A minibinder against a thioredoxin family protein from Enterococcus hirae

The target was a thioredoxin family protein from Enterococcus hirae, with the sequence: MLHGLLSFTQLYGLYHVKDTLFVYVGRPTCPQCKEFEPILRKVLNNQHQSMGYYNTDHARKENEDKLEIMADSLGINSIPAIIKIVDGKVIDRIIGLKNEKAIEEFILNG

The starting design was a minibinder of 78 residues: NEEEAIKAYIKKTFEEMLAVDGKVSKELLRRAHFVVANFSDEIRNDPELRRLHDEMMKKHGKAFEAHKKKVKNKKYNV

Folding the sequences together gives this model.
């Protein structure tokens, strides 16, 4: 299940809690994201898992310059993406449209 | 609470920057840039964070400013 939007400031604040966290970065207006999201939702439902969702359409409306700095901090230049964060540090990512198996391997082997 | 967690994250980031005695990794520069850009009020309003920020800029300011310029010139399709 994709959980509601957190600002990236709030998400970084939560990383002081020692956990592995995955975040989907995308937007409803992105053609590849429209194709990716059903696949991601299927994987999450099958594994009874949830994931944070950062909506870049919403973030852009708030401050486009901060969105670009956020994208840089995550090490991505395009979406859709899934980011793996451990103890407040980005340690891995997948970028672009991926099939079900690739998504499963990224989040399960994480 | 959330405010204390944010301040701890800022402090940890500055301390990690200060601990580097040579080239700062790209990932740490990314994080430091994000922290400075998004938490400027928290840094300005907390004397310890302001001091750590100033020390970080003395030690690694050239690398930090080069990174900011690189990000400003890059295109993001997000």
């Amino acid at each position: 299940m994709l959980h509601g939007l957190l600002s990236f400031t709030q998400l970084y604040g939560l990383y002081h809690v020692k956990d592995t966290l995955f975040v989907y970065v995308g937007r409803p207006t992105c053609p590849q994201c429209k194709e990716f999201e059903p696949i991601l939702r299927k994987v999450l439902n099958n594994q009874h898992q949830s994931m944070g969702y950062y909506n870049t359409d919403h973030a852009r409306k708030e401050n486009e310059d901060k969105l670009e700095i956020m994208a840089d901090s995550l090490g991505i230049n395009s979406i859709p993406a899934i980011i793996k964060i451990v103890d407040g540090k980005v340690i891995d990512r997948i970028i672009g449209l991926k099939n079900e198996k690739a998504i499963e391997e990224f989040i399960l082997n994480g | 609470n959330e405010e204390e967690a944010i301040k701890a994250y800022i402090k940890k980031t500055f301390e990690e920057m200060l601990a580097v005695d040579g080239k700062v990794s790209k990932e740490l520069l990314r994080r430091a840039h994000f922290v400075v850009a998004n938490f400027s009020d928290e840094i300005r309003n907390d004397p310890e964070l302001r001091r750590l920020h100033d020390e970080m800029m003395k030690k690694h300011g050239k690398a930090f400013e080069a990174h900011k310029k690189k990000v400003k010139n890059k295109k993001y399709n997000v």

The binder met the site with three helices and a tail. Its first helix lay against target T9 and D87 to K89, and its second covered a largely nonpolar patch formed by target F8, I69, M70 and S73. Its third helix passed over the acidic target residue D72, while its tail paired backbone to backbone with the target loop at N77 and I79. All structures and outcomes described here were computed, not measured.

Introducing Y9P + R30F into the starting design sharply lowered its predicted affinity. Binder Y9 had hydrogen-bonded to the backbone of target G88, and binder R30 had held target D72 through a salt bridge and a hydrogen bond to its backbone. The candidate could not be placed reliably on the target. Proline tends to disrupt helices and phenylalanine cannot pair with a charge, so either substitution could have been responsible.

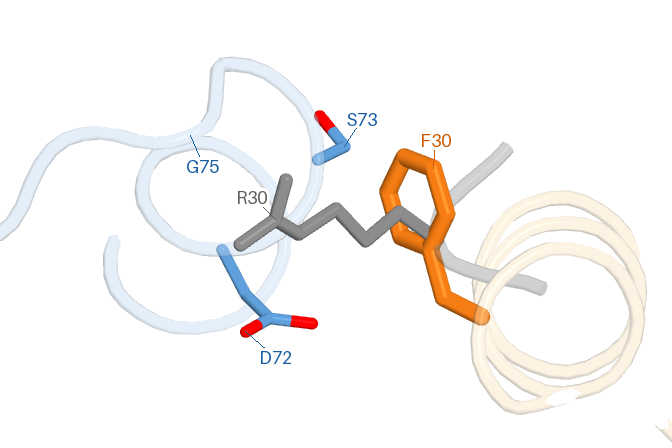
R30F is shown with the old side chain in gray, the new one in orange, and target D72, S73 and G75 in blue. These views use one predicted model apiece and draw its polar contacts as dashes; the text follows the consensus of the predictions, so the two can differ.

Where Y9R alone was made, the modelled affinity of the starting design slipped. The arginine left target G88 and lay against target Y12, Y15 and H16. These contacts apparently did not make up for the packing and backbone hydrogen bond that the tyrosine had supplied.

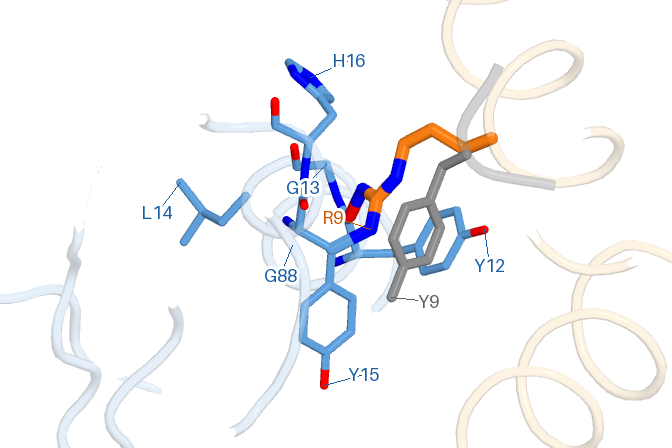
Y9R is shown with target Y12, G13, L14, Y15, H16 and G88.

Applied to the starting design, N38W was predicted to favor binding. The asparagine, in the binder's second helix, had only grazed target K66. Tryptophan rested against target K66 and M70 and hydrogen-bonded to the K66 backbone. Its indole probably suited this spot by offering both a broad nonpolar face and a hydrogen bond donor. This candidate became the best design so far.

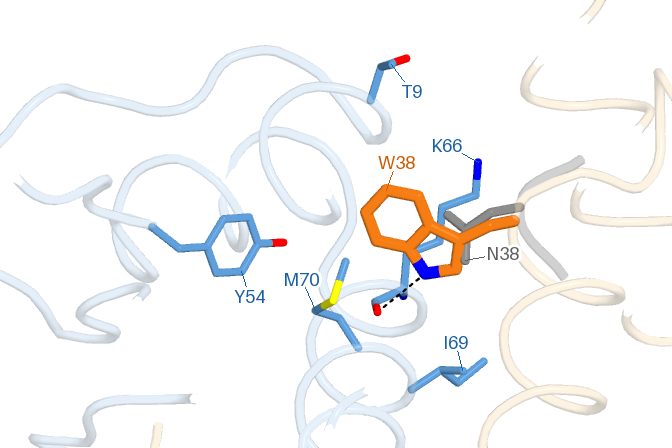
N38W is shown with target T9, Y54, K66, I69 and M70.

With N1Q engineered into that design, the target was expected to find it an essentially unchanged partner. Asparagine and glutamine alike, at the binder's amino terminus, merely brushed target Y15. Binder A5 lost its packing against the same residue at no evident cost, and the substitution was not kept.

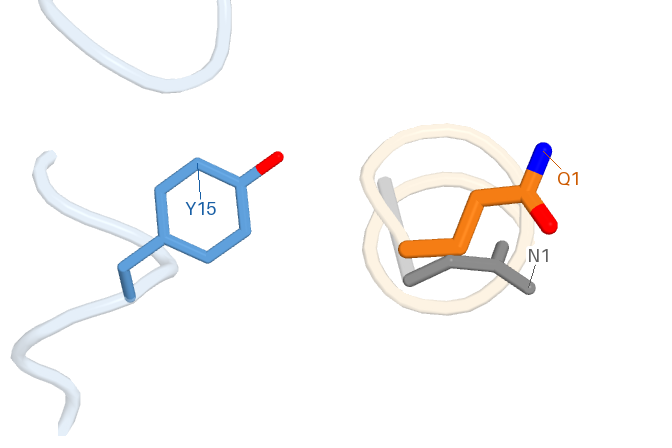
N1Q is shown beside target Y15.

For the E16Y + Y76K candidate, the computed strength of binding shrank. In the binder's first helix, Y16 still touched target K89 but could not form the glutamate's salt bridge. In its tail, K76 retained the tyrosine's contacts with target E68, A71, D72 and N77, exchanging a hydrogen bond to D72 for a salt bridge to E68. The cost may have come from the lost charge pair, the lost ring or both. Neither substitution was carried forward.

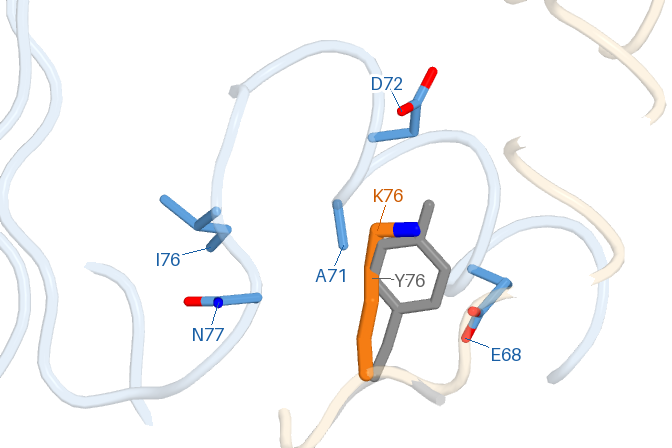
Y76K is shown with target E68, A71, D72, I76 and N77.

Introducing R31L + F34D into the best design so far greatly lowered its predicted affinity, and no dependable bound arrangement emerged. Binder R31 had lain against target K89 despite their like charges, and binder F34 had nestled among target F8, Y12, I69, M70 and S73. Burying a carboxylate in that patch was a plausible cause, although its effect could not be separated from that of R31L.

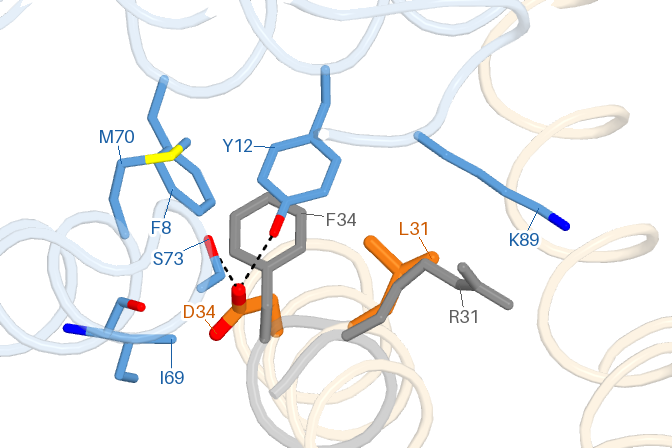
F34D and R31L are shown with target F8, Y12, I69, M70, S73 and K89.

Where K75D + V78Y was made in the binder's tail, the modelled affinity fell. Position 75 scarcely reached target N77 with either side chain. Binder V78 had hydrogen-bonded through its backbone to target R27 and R60, and the tyrosine kept only the R60 bond, while gaining contact with target E68 and losing it with S78. The larger ring may have unseated the end of the chain, though the charge reversal at position 75 could also have contributed.

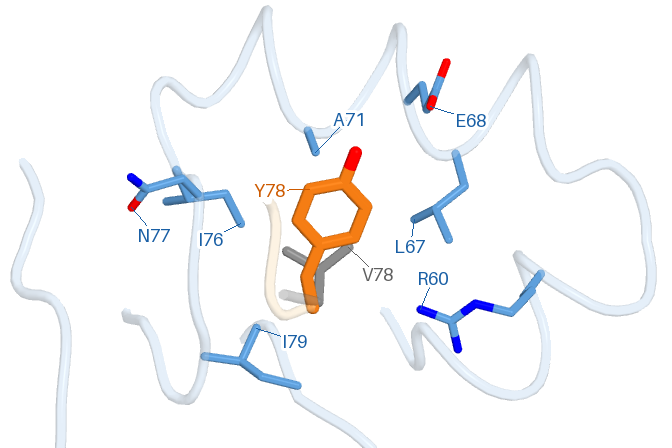
V78Y is shown with target R60, L67, E68, A71, I76, N77 and I79.

Applied to the best design so far, A5R + E16R strongly disfavored binding in the prediction. Binder position 5 moved its contact from target Y15 to H16, and R16 set a positive charge beside target K89, where there had been a salt bridge. Binder Y9 also lost its packing on target F8 and L14. Repulsion, added bulk or both may have shifted the first helix.

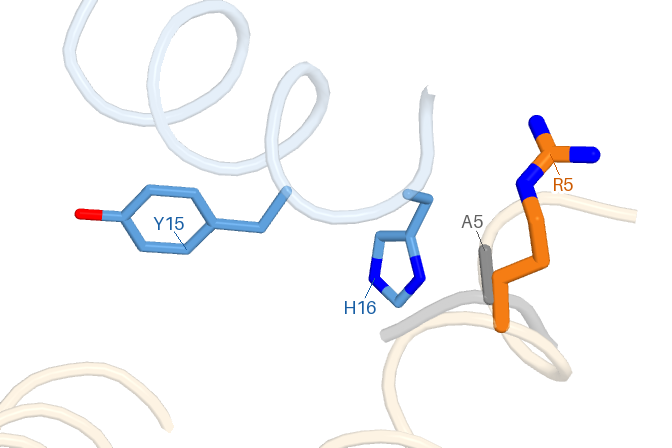
A5R is shown beside target Y15 and H16.

With R30Y engineered into the best design so far, the target was expected to find it a far looser partner. The candidate had no trustworthy placement, so its new contacts could not be described. As a single substitution, however, it isolated binder R30, whose charged, hydrogen-bonded hold on target D72 appeared to be something an aromatic ring could not replace. That reading also fitted the earlier candidate containing R30F.

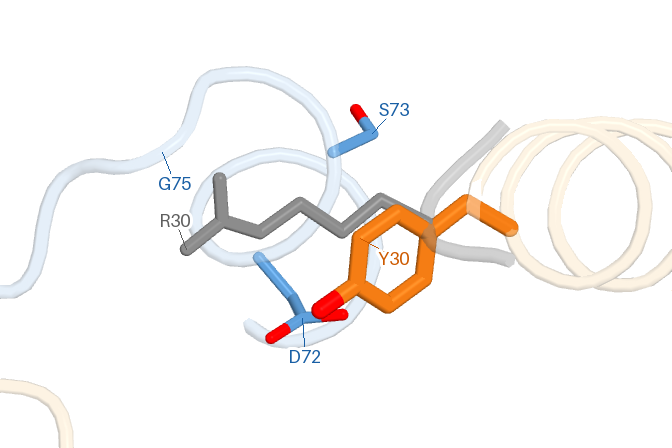
R30Y is shown with target D72, S73 and G75.

For the F39Y candidate, the predicted strength of binding persisted at about the same level. Either ring, projecting from the binder's second helix, leaned on target F8, and the added hydroxyl found no partner on the target. Phenylalanine was retained.

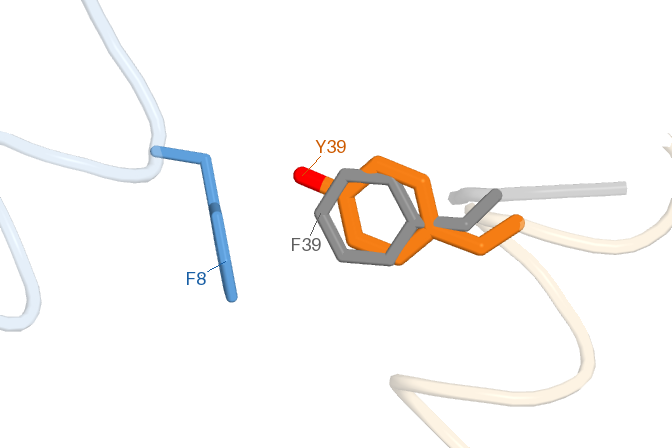
F39Y is shown beside target F8.

Introducing Y9N lowered the computed affinity. In the best design so far, binder Y9 spanned target F8, L14 and G88 and hydrogen-bonded to the G88 backbone. Asparagine touched only target Y12, while binder E2 and A5 lost their packing on target T9 and Y15, respectively. The small amide seemed unable to fill the space that the ring had occupied.

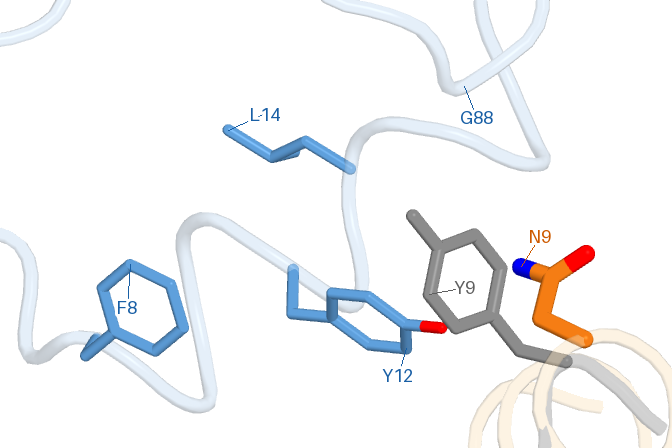
Y9N is shown with target F8, Y12, L14 and G88.

Where Y76F was made, the binder's predicted affinity climbed. The tail's ring stayed against target E68, A71, D72 and N77. The tyrosine's hydrogen bond to target D72 disappeared, and binder K74 gained a salt bridge to that residue. Removing the hydroxyl may have freed the carboxylate for a charged partner while preserving the packing. The best design so far now carried N38W + Y76F.

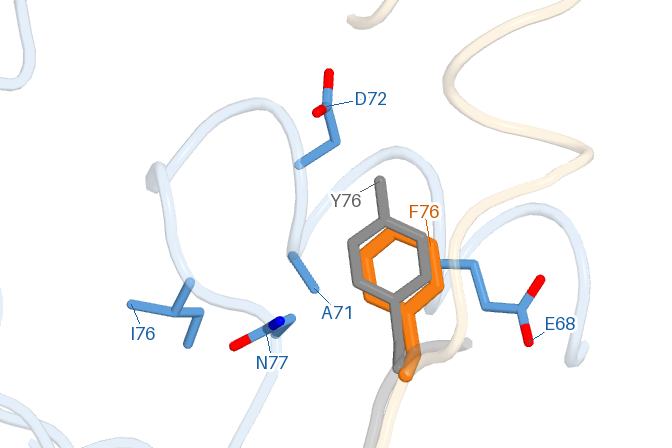
Y76F is shown with target E68, A71, D72, I76 and N77.

Applied to that design, A5V was roughly neutral for modelled binding. Valine, on the binder's first helix, settled against target L14 and Y15, which alanine had only skimmed in this complex. The added contact brought no clear benefit, and alanine stayed.

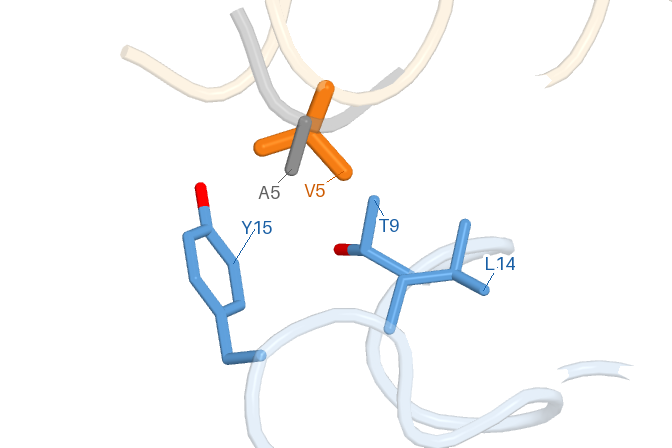
A5V is shown with target T9, L14 and Y15.

With V71K engineered into the binder's third helix, the target was expected to find it a looser partner. The lysine kept the valine's contact with target D72 and also reached target I69, but it formed no salt bridge. Meanwhile binder R30 lost its own bridge to D72, and binder H33 came away from I69. The extra positive side chain probably disturbed an existing charge pair, and it was not kept.

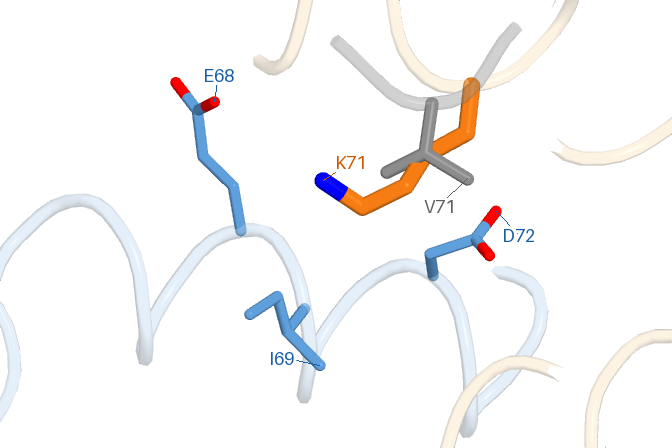
V71K is shown with target E68, I69 and D72.

For the I6K + F34M candidate, the computed strength of binding grew. In the binder's first helix, K6 lay against target T9, whereas isoleucine had just brushed target L14. In the second helix, M34 kept the phenylalanine's contacts with target F8 and S73 and exchanged M70 for Y12. A flexible nonpolar chain may have fitted this patch better than a rigid ring, but this candidate alone could not apportion the credit. Both substitutions were carried forward.

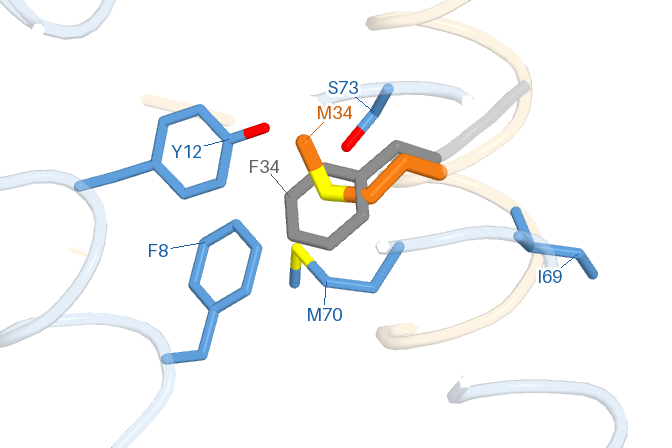
F34M is shown with target F8, Y12, I69, M70 and S73.

Introducing K6I, a return to the original residue, raised the predicted affinity and gave a new best design so far. Both side chains rested on target T9, and the only other differences were losses of packing, by binder E2 on target Y15 and binder W38 on target F8, so the contacts did not explain the gain. The reversion did isolate F34M, now the sole difference from the N38W + Y76F design, as the favorable member of the preceding pair.

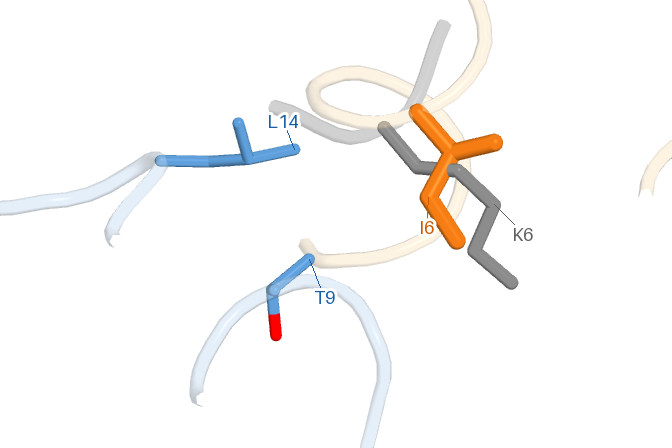
K6I is shown beside target T9 and L14.

Where Y9H was made in that design, the modelled affinity slipped. Histidine preserved the packing on target F8, L14 and G88 but lacked the hydrogen bond to the G88 backbone. Arginine and asparagine had lost the same bond, which suggested that this binder position depended on the tyrosine's reach and hydroxyl as well as on packing.

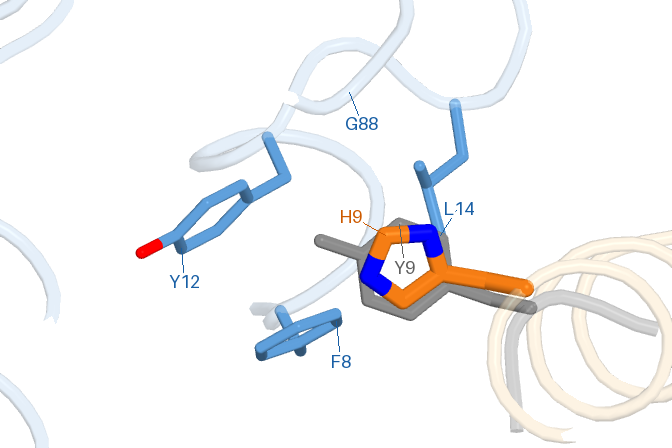
Y9H is shown with target F8, Y12, L14 and G88.

The best design overall carried F34M + N38W + Y76F. Its interface was modelled with confidence, and it was predicted to bind far better than the starting design. Its sequence was: NEEEAIKAYIKKTFEEMLAVDGKVSKELLRRAHMVVAWFSDEIRNDPELRRLHDEMMKKHGKAFEAHKKKVKNKKFNV

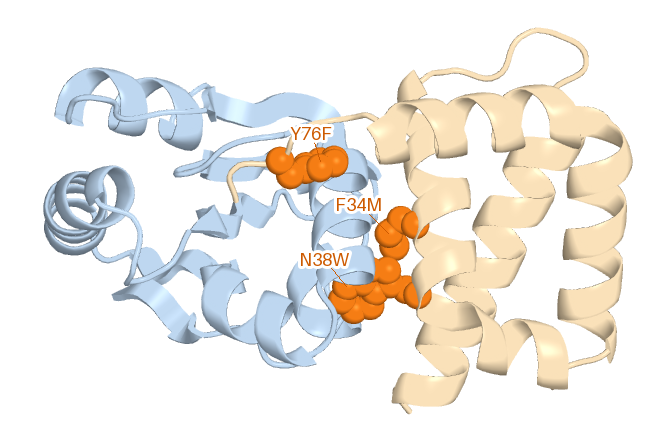
The whole final complex is shown with the target in pale blue, the binder in pale orange, and the side chains that differ from the start as orange spheres.

Against this target, the predictions favored a binder that combined nonpolar packing with well-placed polar anchors. The clearest anchors were an arginine at binder position 30, paired with target D72, and a tyrosine at position 9, lying on target F8 and L14 and bonded to the G88 backbone. The patch around target F8, Y12 and M70 preferred methionine to phenylalanine at binder position 34, while target K66 and M70 were better covered by tryptophan than by asparagine at position 38. In the binder's tail, phenylalanine was preferred at position 76, with K74 pairing with target D72. Isoleucine at binder position 6 and valine at 71 each fared better than lysine, and modest changes at positions 1, 5 and 39 made little difference.

The predictions argued against replacing binder R30 or Y9, and against crowding the pair between binder R30 and target D72 with a lysine at position 71. On weaker evidence, drawn only from paired substitutions, they also favored keeping an acid at binder position 16 opposite target K89, a compact residue at position 78 with its backbone bonded to target R27 and R60, and no charge at position 34.